Side-chain changes in an antibody Fv modelled against a Dietzia DUF3558 family protein

The site on this DUF3558 family protein from Dietzia mixes nonpolar, acidic and basic side chains across strands and loops. An antibody must cover the nonpolar ones without stranding the charged ones away from water. All structures and binding effects described here are computed, and none is measured.

Target sequence: MGVGLSGCASAGGEEEPTATTTSSASAEESGNPWDLPIEQRPALFDPCADVPADAVEQAVGAPIRLEELLTKSEPGQLQACGWSSDEVVLDLVATWKSHSDYLADPTGVVDGDGHPVGGRNALRLVDQENEPNTCRYLFFTGRGTVALTVSLATTFKTFRGHHFADACDVLQETATTLVEFLPPGDFR

Starting antibody: VH: QVQLVQSGAEVKKPGSSVKVSCKASGGTSFSYDFSWVRQAPGQGLEWMGRIDPTSGDTNYAQKFQGRVTITADKSTSTAYMELSSLRSEDTAVYYCARGEFSDIYGLIGLQYWGQGTLVTVSS VL: DIQMTQSPSSVSASVGDRVTITCRASQGIINFLAWYQQTPGKAPKLLIYAAKYRPSGVPSRFSGSGSGTDFTLTISSLQPEDFATYYCQQYYTYPGTFGPGTKVDIK

Backbone model:
């Protein structure tokens, strides 16, 4: 439990104390990156760097390939990584688009807010169709909003050899394996 | 809005090379992929290749592998396509196009197109 | 490489008609399918992406559907400006192949 730093740390350490510096009050460590101008925020979560390929393969239960068309690095604006198996395409996209921006965006259909996933809460988006082949969780983290999308790749929506799988059920299963690699925070 | 402006029409002899430029402006980033698509007179669209201008990575259609080179110059926001060993069947309008990446939909196809460059190959 | 086919190769239609164009991929591409409209002498214009979504400015009479290998573009009530050639393109993997096109002519 050692932390460096802060001289003043403490708790405290101290110290010292204190004091404040906080000035003014301990606000500095509670910094919400969403309150900063974008150019001053931490680097966006980089899913190609931070999510092991083995974890993605475990999540989908089949061999995977990196998908160049779903992979993009635009520092400070967008970080994306995508993978596929024979049955599933899975991608992670990090941006600074906020929770309120997603609620106001008419292009996605919000299907639920506060969806529990492996100890985290997510906003769920679905396609406008009644039987969608994609489903998406958004996590509003300290390193950007992370969108995890699952798309069923085959005509019969096969997953683990079963036909007519529900993309949101597949998303729930895969997200449960992957949330441990996402940055902390819930900035809704 | 992104705009793509291409170099002007060219007349070439068989066996020579052509280099077409595509200058991007008005958008947020030069870093999205640039693709090159050609269209011979009276024919359909034919994908030739692409470049990621950030990494320099390229992919080419098999038909053009060995004859096409796509490059990018970040300092001038310009992509280039060079086609060598020209033949009369290479007479076509050559388009540059750029995709866009959406945080909701991922890659959304070729959203932005240049005006096209006619390359005529004749003896 | 993924081969793309379109049907019909051409269609003659009148203003107000409903026009349906199909596109088939040689292997599954999920929903990574775009439709483009091209009028003579002009660059192609993105009409539909991800099989069914319209970019801003595309009229609601254009709709797309399908997933996997079979896709459809529908023009619900043809307008004079819709006489053009329509191309599908898969953008699931490189090379991002186009279909051969469907020409919609005035009857």
């Amino acid at each position: 439990m050692g932390v460096g730093l802060s001289g003043c740390a403490s708790a405290g350490g101290e110290e010292e104390p204190t004091a404040t510096t906080t000035s003014s009050a301990s606000a500095e460590e509670s910094g919400n990156p969403w309150d900063l101008p974008i150019e001053q925020r931490p680097a966006l979560f980089d899913p190609c760097a931070d999510v092991p390929a083995d974890a993605v393969e475990q999540a989908v239960g089949a061999p995977i390939r990196l998908e160049e068309l779903l992979t993009k690095s635009e520092p400070g604006q967008l970080q994306a990584c995508g993978w596929s198996s024979d049955e599933v395409v899975l991608d992670l996209v990090a941006t600074w688009k906020s929770h309120s921006d997603y609620l106001a965006d008419p292009t996605g259909v919000v299907d639920g807010d506060g969806h529990p996933v492996g100890g985290r809460n997510a906003l769920r988006l679905v396609d406008q169709e009644n039987e969608p082949n994609t489903c998406r969780y958004l996590f509003f983290t300290g390193r950007g909003t992370v969108a995890l999308t699952v798309s069923l790749a085959t005509t019969f929506k096969t997953f683990r050899g079963h036909h007519f799988a529900d993309a949101c059920d597949v998303l729930q299963e895969t997200a449960t394996t992957l949330v441990e690699f996402l940055p902390p925070g819930d900035f809704r | 809005q992104v705009q793509l402006v291409q170099s002007g029409a060219e007349v070439k002899k068989p066996g020579s090379s052509v280099k077409v430029s595509c200058k991007a402006s008005g958008g947020t980033s030069f870093s999205y992929d640039f693709s090159w698509v050609r269209q011979a007179p009276g024919q359909g669209l034919e994908w030739m290749g692409r470049i990621d201008p950030t990494s320099g990575d390229t992919n080419y259609a098999q038909k053009f592998q060995g004859r096409v080179t796509i490059t990018a110059d970040k300092s001038t926001s310009t992509a280039y396509m060079e086609l060598s060993s020209l033949r009369s069947e290479d007479t076509a309008v050559y388009y540059c196009a750029r995709g866009e990446f959406s945080d909701i939909y991922g890659l959304i196809g070729l959203q932005y197109w240049g005006q096209g460059t006619l390359v005529t190959v004749s003896s | 490489d993924i081969q793309m086919t379109q049907s019909p190769s051409s269609v003659s239609a009148s203003v107000g008609d409903r026009v349906t164009i199909t596109c088939r991929a040689s292997q599954g591409i999920i929903n990574f399918l775009a439709w483009y409209q091209q009028t003579p002498g002009k660059a192609p214009k993105l009409l539909i992406y991800a099989a069914k979504y319209r970019p801003s400015g595309v009229p609601s009479r254009f709709s797309g559907s399908g997933s996997g290998t079979d896709f459809t573009l529908t023009i619900s009530s043809l307008q004079p400006e819709d006489f053009a050639t329509y191309y599908c393109q898969q953008y699931y993997t490189y090379p991002g192949t186009f279909g051969p096109g469907t020409k919609v002519d005035i009857k």

Numbering is sequential along each chain, not by an antibody scheme. Antibody residues are labelled heavy or light, and all others belong to the target. Each step is compared with the parent sequence, the best design up to that point.

Step 1 is heavy p.Tyr32His/p.Phe101Pro. The tyrosine lies against target Lys72 and hydrogen-bonds to Glu74, while the phenylalanine, in CDR-H3, covers Leu70, Lys72, Leu78 and Ala80. The variant ranks far worse and cannot be placed reliably on the target. Proline probably fails to cover that patch and may distort the loop, although the histidine could also contribute.

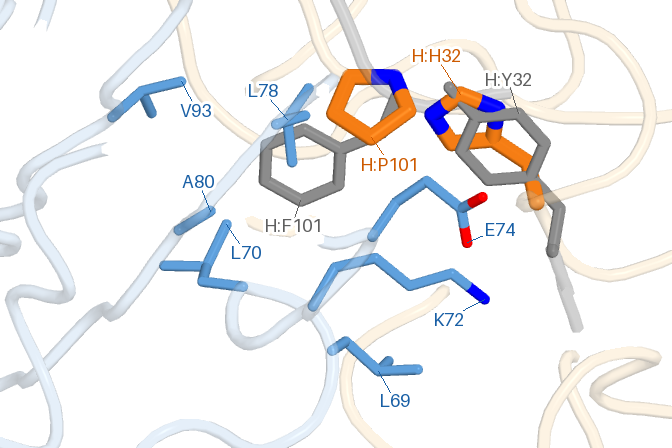
Heavy p.Tyr32His/p.Phe101Pro near target Leu70, Lys72, Glu74 and Leu78, with old side chains gray, new ones orange and target residues blue. These views use one predicted model apiece and draw its polar contacts as dashes; the text counts only contacts that most of the models share.

Step 2 makes heavy p.Asp103Glu/light p.Tyr92Asn. The aspartate forms a salt bridge with Lys97 and a hydrogen bond with Tyr102, whereas the tyrosine only grazes Glu67, Leu69 and Ser84. Binding is predicted to be weaker, and the change pair is dropped. With no trustworthy pose, the cause is uncertain: the longer acid may misalign its partners, or asparagine may provide too little nonpolar surface.

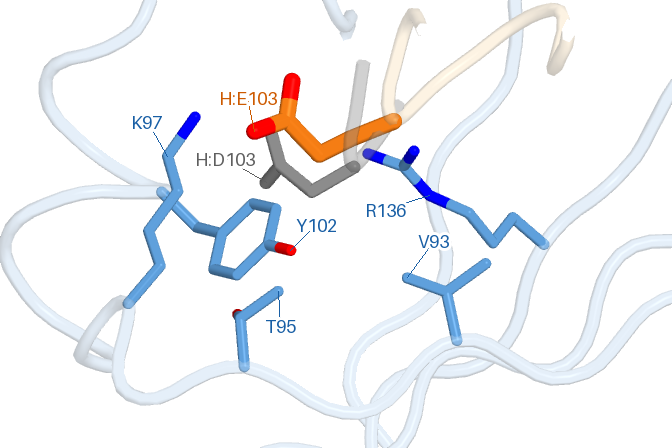
Heavy p.Asp103Glu near target Lys97 and Tyr102.

In step 3, heavy p.Gly106Ala/light p.Ile30Ala replaces a glycine without steady contacts and a CDR-L1 isoleucine resting on Val89 and Ala153. The modelled interface improves, and this becomes the parent sequence. Light Ala30 makes a backbone-to-backbone hydrogen bond with Ala153, and heavy Ala106 brushes Leu70 and Val93. The smaller light-chain residue plausibly lets the backbones approach, though neither change is tested alone.

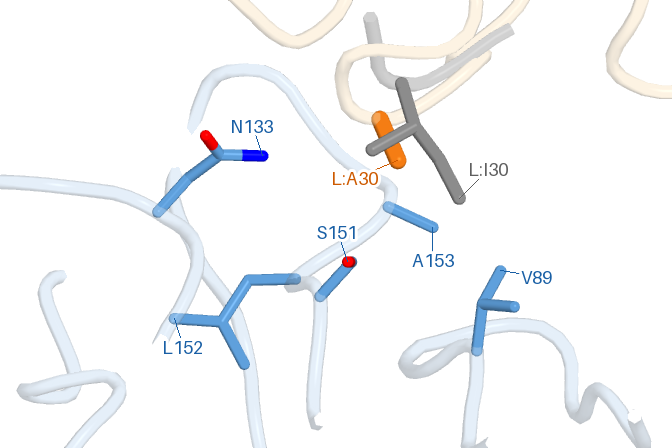
Light p.Ile30Ala near target Val89 and Ala153.

Step 4 introduces heavy p.Ile104Leu/light p.Tyr92Leu. The isoleucine contacts Tyr102 and Arg136, bonding to the latter through its backbone, and the tyrosine now sits on Val89. This design ranks far better and is carried forward. Heavy Leu104 keeps those contacts and also reaches Leu125. Light Leu92 touches Glu67 as well as Val89, and neighbouring light Thr93 gains a hydrogen bond to Glu67. A closer nonpolar fit at either position, or both, is the likely reason.

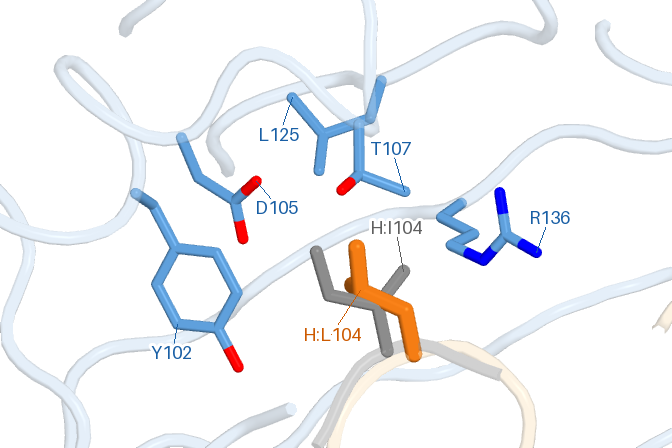
Heavy p.Ile104Leu near target Tyr102, Leu125 and Arg136.

Step 5, light p.Tyr94Leu/p.Gly96Leu, alters a CDR-L3 tyrosine lying on Glu68 and Leu69 and a glycine with no lasting contact. The ranking is about the same, so the parent sequence stays. Light Leu94 takes over the ring's contacts and light Leu96 meets Leu69, but lost polar contacts with Asp127 may offset any gain.

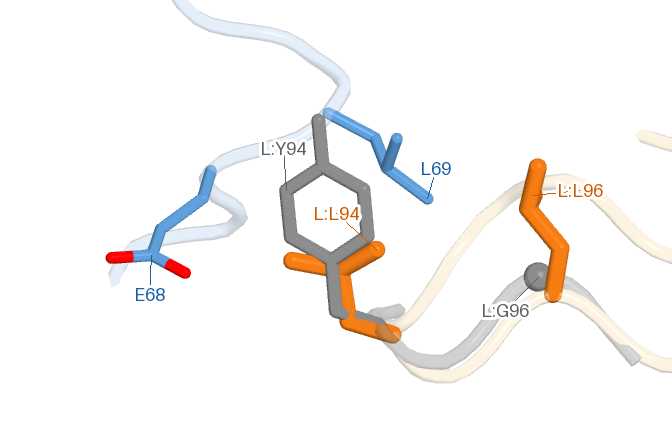
Light p.Tyr94Leu/p.Gly96Leu near target Glu68 and Leu69.

Step 6 combines heavy p.Asp57Lys/light p.Thr93Lys. The aspartate has no steady partner, and the threonine hydrogen-bonds to Glu67. Predicted binding hardly moves, and neither change is kept. Heavy Lys57 forms a salt bridge with Glu68 and light Lys93 with Glu67, though the latter also approaches the positive Arg65. Such pairs may barely repay the cost of shedding water.

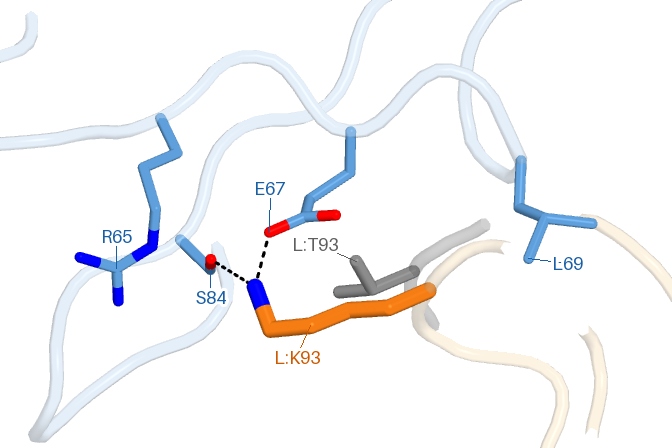
Light p.Thr93Lys near target Arg65, Glu67 and Ser84.

Step 7 tests heavy p.Gly99Glu/light p.Thr93Lys, at a CDR-H3 glycine lacking stable contacts and the same Glu67-bonded threonine. The variant ranks level with the parent sequence, which is retained. Heavy Glu99 merely skims Leu69, and light Lys93 again lies near both Glu67 and Arg65, where attraction and repulsion may cancel.

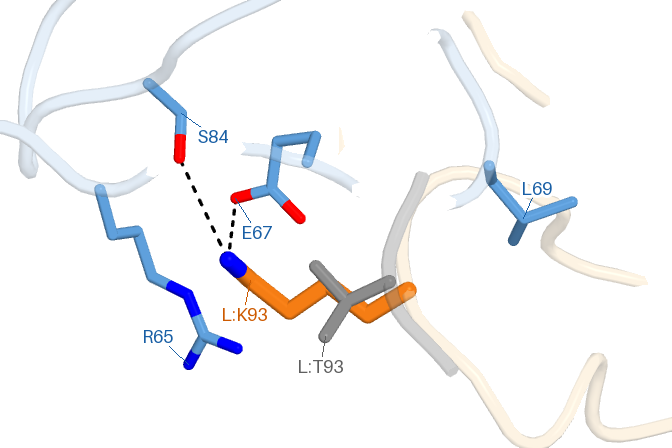
Light p.Thr93Lys beside target Arg65 and Glu67.

Step 8 applies heavy p.Thr28Ser/p.Tyr105His/light p.Tyr53Ile/p.Tyr94Leu. The threonine has no regular contact; the tyrosines, in order, lean on Arg136, hydrogen-bond to Asp127, and cover Glu68 and Leu69. The modelled interaction is essentially unchanged, and the set is not adopted. Heavy His105 hydrogen-bonds to Thr107, which light Ile53 also touches, while light Lys52 loses its salt bridge to Asp127. The gains and losses appear to balance.

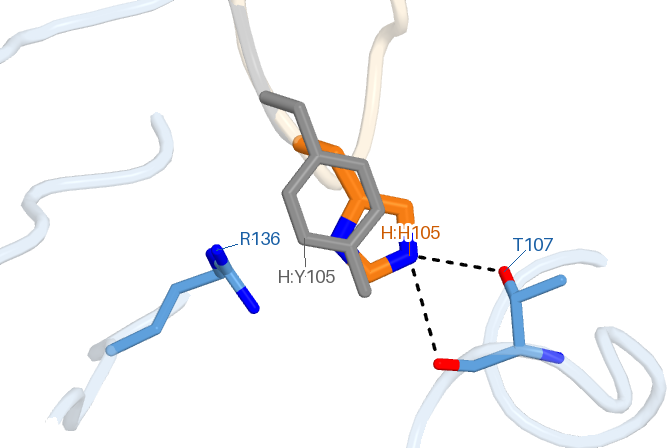
Heavy p.Tyr105His near target Thr107 and Arg136.

Step 9 pairs light p.Thr93Lys/p.Tyr94Leu, replacing the hydrogen-bond partner of Glu67 and the ring over Glu68 and Leu69. The two designs rank about equally, leaving the parent sequence in place. Both new residues repeat their earlier contacts, suggesting that these positions accept some variety.

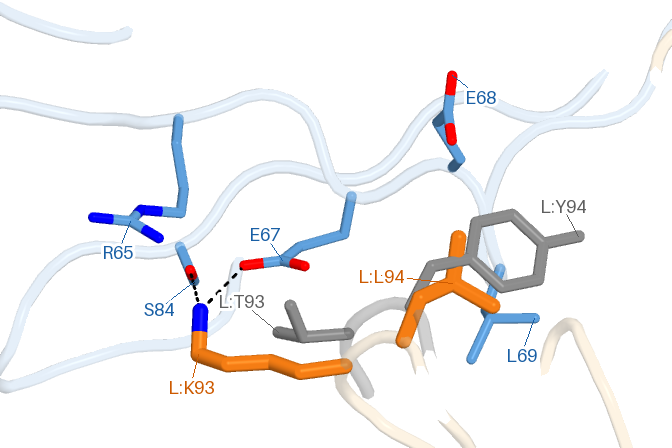
Light p.Thr93Lys/p.Tyr94Leu near target Arg65, Glu67, Glu68 and Leu69.

Step 10 is light p.Gly28Val/p.Leu92His/p.Thr93Tyr/p.Tyr94Leu. The glycine grazes Ala153, the leucine contacts Glu67 and Val89, the threonine bonds to Glu67, and the tyrosine covers Glu68 and Leu69. The modelled interface deteriorates sharply, and the set is discarded. Light His92 loses Val89, and light Tyr93 loses the Glu67 bond. Light Val28 presses on Ala153, while the backbone bond from light Ile29 to that residue disappears. These losses probably add up, with light Leu94, tolerated earlier, the least likely cause.

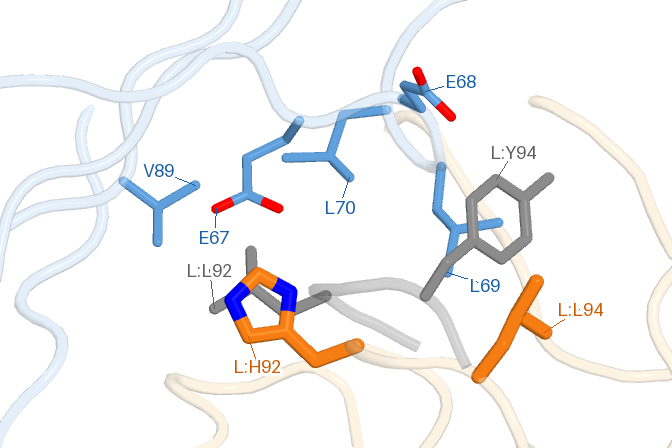
Light p.Leu92His/p.Tyr94Leu near target Glu67, Leu69 and Val89.

In step 11, heavy p.Leu104Phe/p.Leu107Ile changes the leucine against Tyr102, Leu125 and Arg136 and another that just reaches Leu69. Predicted affinity stays similar, and the parent sequence stands. Heavy Phe104 holds Leu125 and Arg136 but trades Tyr102 for Thr107 and Gly108, and heavy Ile107 remains marginal. The surface around Leu125 seems to accommodate a larger nonpolar group without rewarding it.

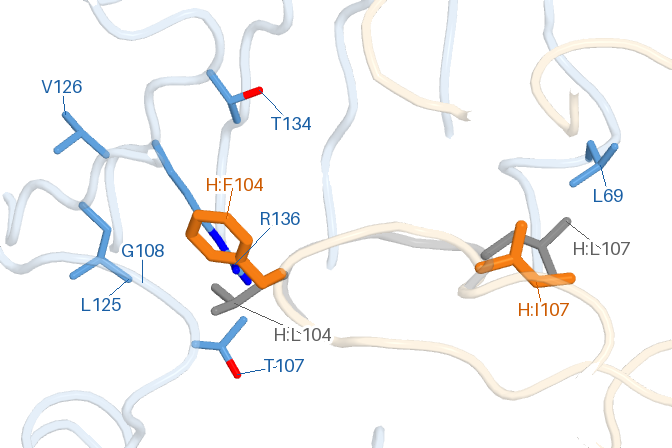
Heavy p.Leu104Phe/p.Leu107Ile near target Leu69, Thr107, Leu125 and Arg136.

Step 12 makes heavy p.Ser102Asp/light p.Lys52Ser/p.Tyr53Ile/p.Tyr94Leu. The serine brushes Leu78 and Val93. In CDR-L2, the lysine touches Glu129 and pairs with Asp127, to which the adjacent tyrosine hydrogen-bonds; light Tyr94 covers Glu68 and Leu69. The ranking barely shifts, and nothing is carried forward. Heavy Asp102 and light Leu94 keep the old contacts, but light Ser52 and light Ile53 have no steady partners. The Asp127 contacts therefore appear to contribute little.

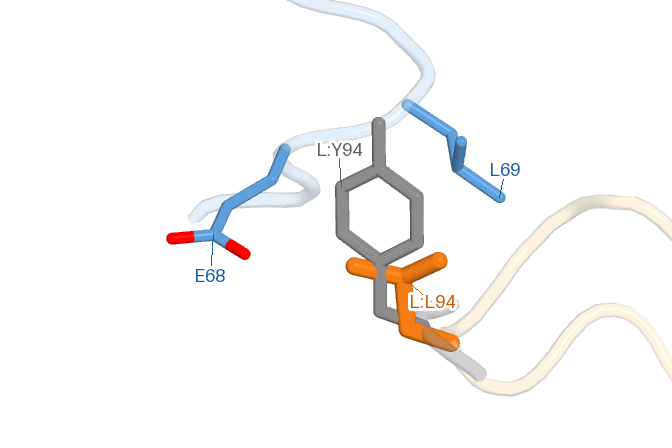
Light p.Tyr94Leu near target Glu68 and Leu69.

Step 13, light p.Ala30Phe/p.Gly96Leu, alters the alanine that sits on Ser151 and Ala153 and the glycine without a stable partner. The variant is predicted to bind far more weakly and is set aside. Light Phe30 spreads over Glu87, Val88, Val89, Leu152 and Ala153, but the backbone bonds from light positions 29 and 30 to Ala153 vanish. Light Leu96 touches Leu69 as it did harmlessly in step 5, so the likelier cause is the ring holding the backbones apart.

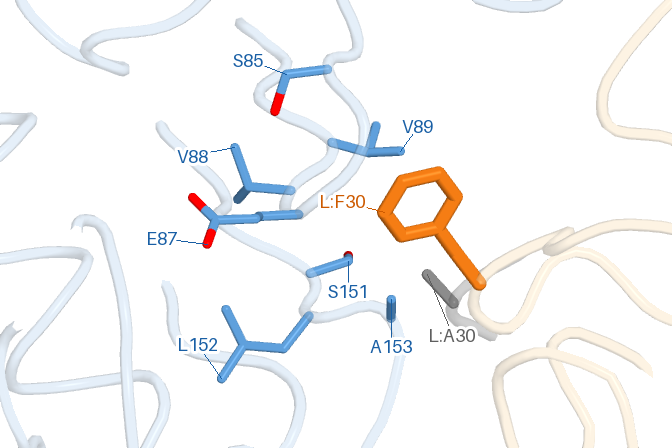
Light p.Ala30Phe near target Glu87, Val89, Leu152 and Ala153.

Step 14 introduces heavy p.Leu104Arg/light p.Gly28Ser, at the leucine contacting Tyr102, Leu125 and Arg136 and the glycine beside Ala153. The modelled interaction gets weaker, so the parent sequence remains. Heavy Arg104 gains a salt bridge with Asp105 but leaves Tyr102 and Leu125 and nears the like-charged Lys97. Light Ser28 bonds to the Ala153 backbone as light Ile29 lets go. Exchanging nonpolar contact for charge is a plausible cause, though the serine may share responsibility.

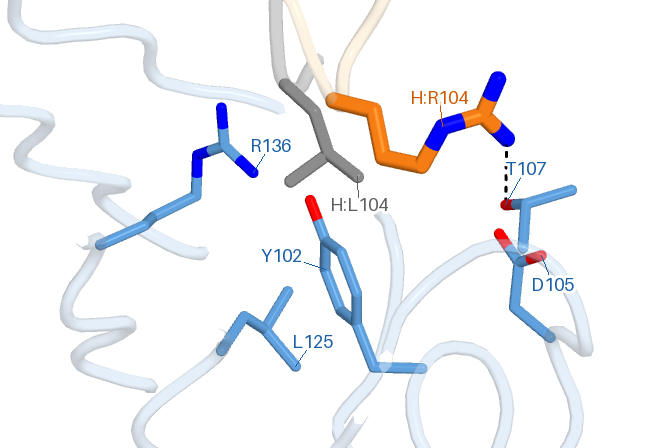
Heavy p.Leu104Arg near target Tyr102, Asp105, Leu125 and Arg136.

Step 15 combines heavy p.Gly99Glu/p.Ser102Asp/p.Leu107Asn/light p.Tyr94Leu. The glycine has no steady contact, the serine skims Leu78 and Val93, the leucine grazes Leu69, and the tyrosine covers Glu68 and Leu69. The design is predicted to bind more tightly and becomes the parent sequence. Heavy Glu99 now forms a salt bridge with Lys72, and heavy Asn107 hydrogen-bonds to the Leu69 backbone, while the other replacements keep the old contacts. Only the asparagine is absent from earlier neutral variants. It may help directly or by positioning the glutamate, but no variant isolates it.

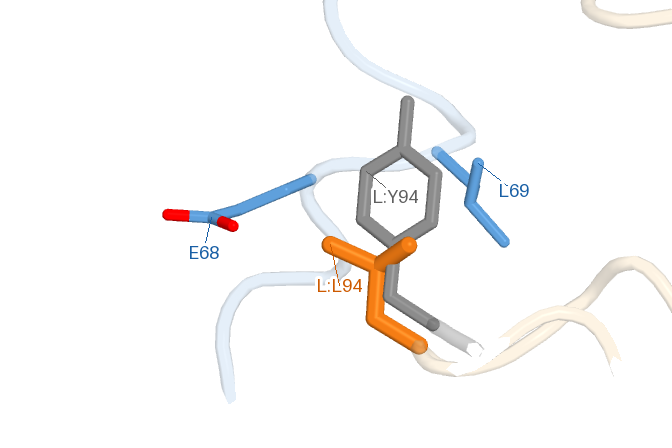
Light p.Tyr94Leu beside target Glu68 and Leu69.

Step 16 tests light p.Gly28Ala/p.Thr93Glu, where the glycine lies at the edge of Ala153 and the threonine bonds to Glu67. The result ranks about the same and is not retained. Light Ala28 touches Thr154, light Glu93 sits near the like-charged Glu67, and light Ile29 loses its backbone bond. The contacts do not explain why this costs so little.

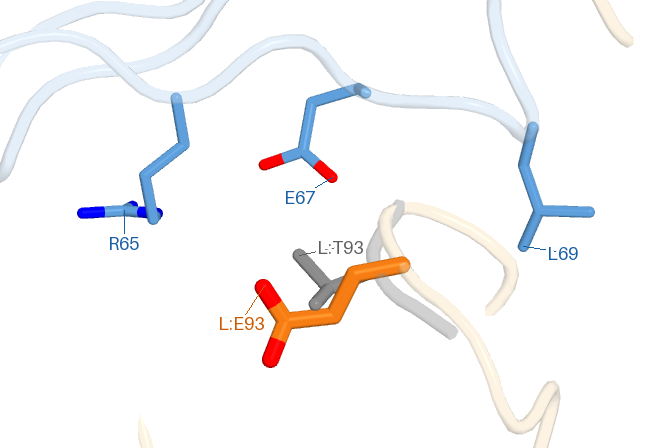
Light p.Thr93Glu near target Arg65 and Glu67.

The best design is that of step 15, which ranks far better than the start and has a confidently predicted interface. It carries heavy p.Gly99Glu/p.Ser102Asp/p.Ile104Leu/p.Gly106Ala/p.Leu107Asn and light p.Ile30Ala/p.Tyr92Leu/p.Tyr94Leu.

Final antibody: VH: QVQLVQSGAEVKKPGSSVKVSCKASGGTSFSYDFSWVRQAPGQGLEWMGRIDPTSGDTNYAQKFQGRVTITADKSTSTAYMELSSLRSEDTAVYYCAREEFDDLYANIGLQYWGQGTLVTVSS VL: DIQMTQSPSSVSASVGDRVTITCRASQGIANFLAWYQQTPGKAPKLLIYAAKYRPSGVPSRFSGSGSGTDFTLTISSLQPEDFATYYCQQYLTLPGTFGPGTKVDIK

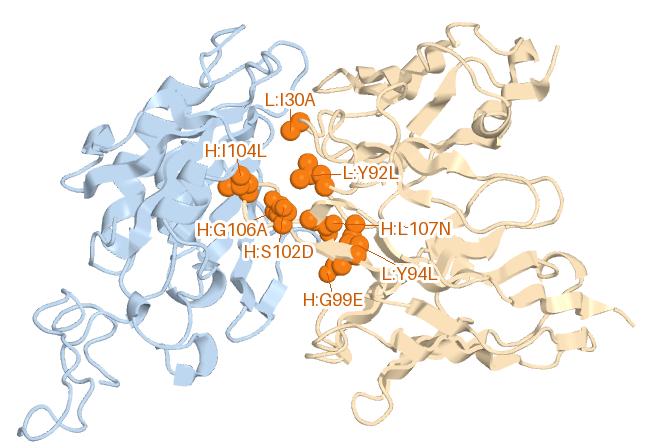
The final complex, with the target pale blue, the antibody pale orange and side chains that differ from the start as orange spheres.

The predictions favor a nonpolar core: heavy Phe101 over Leu70, Leu78 and Ala80, leucine or a similar residue at heavy 104 against Leu125 and Arg136, and light Leu92 on Val89. They favor a small residue at light 30, which appears to allow backbone pairing with Ala153. Around this core, the preferred model has heavy Asp103 paired with Lys97, heavy Tyr32 bonded to Glu74, and heavy Glu99 and heavy Asn107 together engaging Lys72 and the Leu69 backbone. Added lysines facing Glu67 and Glu68 bring no predicted gain, and the Asp127 contacts seem dispensable. Although each appears only alongside other changes, the features to avoid are bulk at light 30, proline at heavy 101, a longer acid at heavy 103, arginine at heavy 104 and polar replacements at light 92.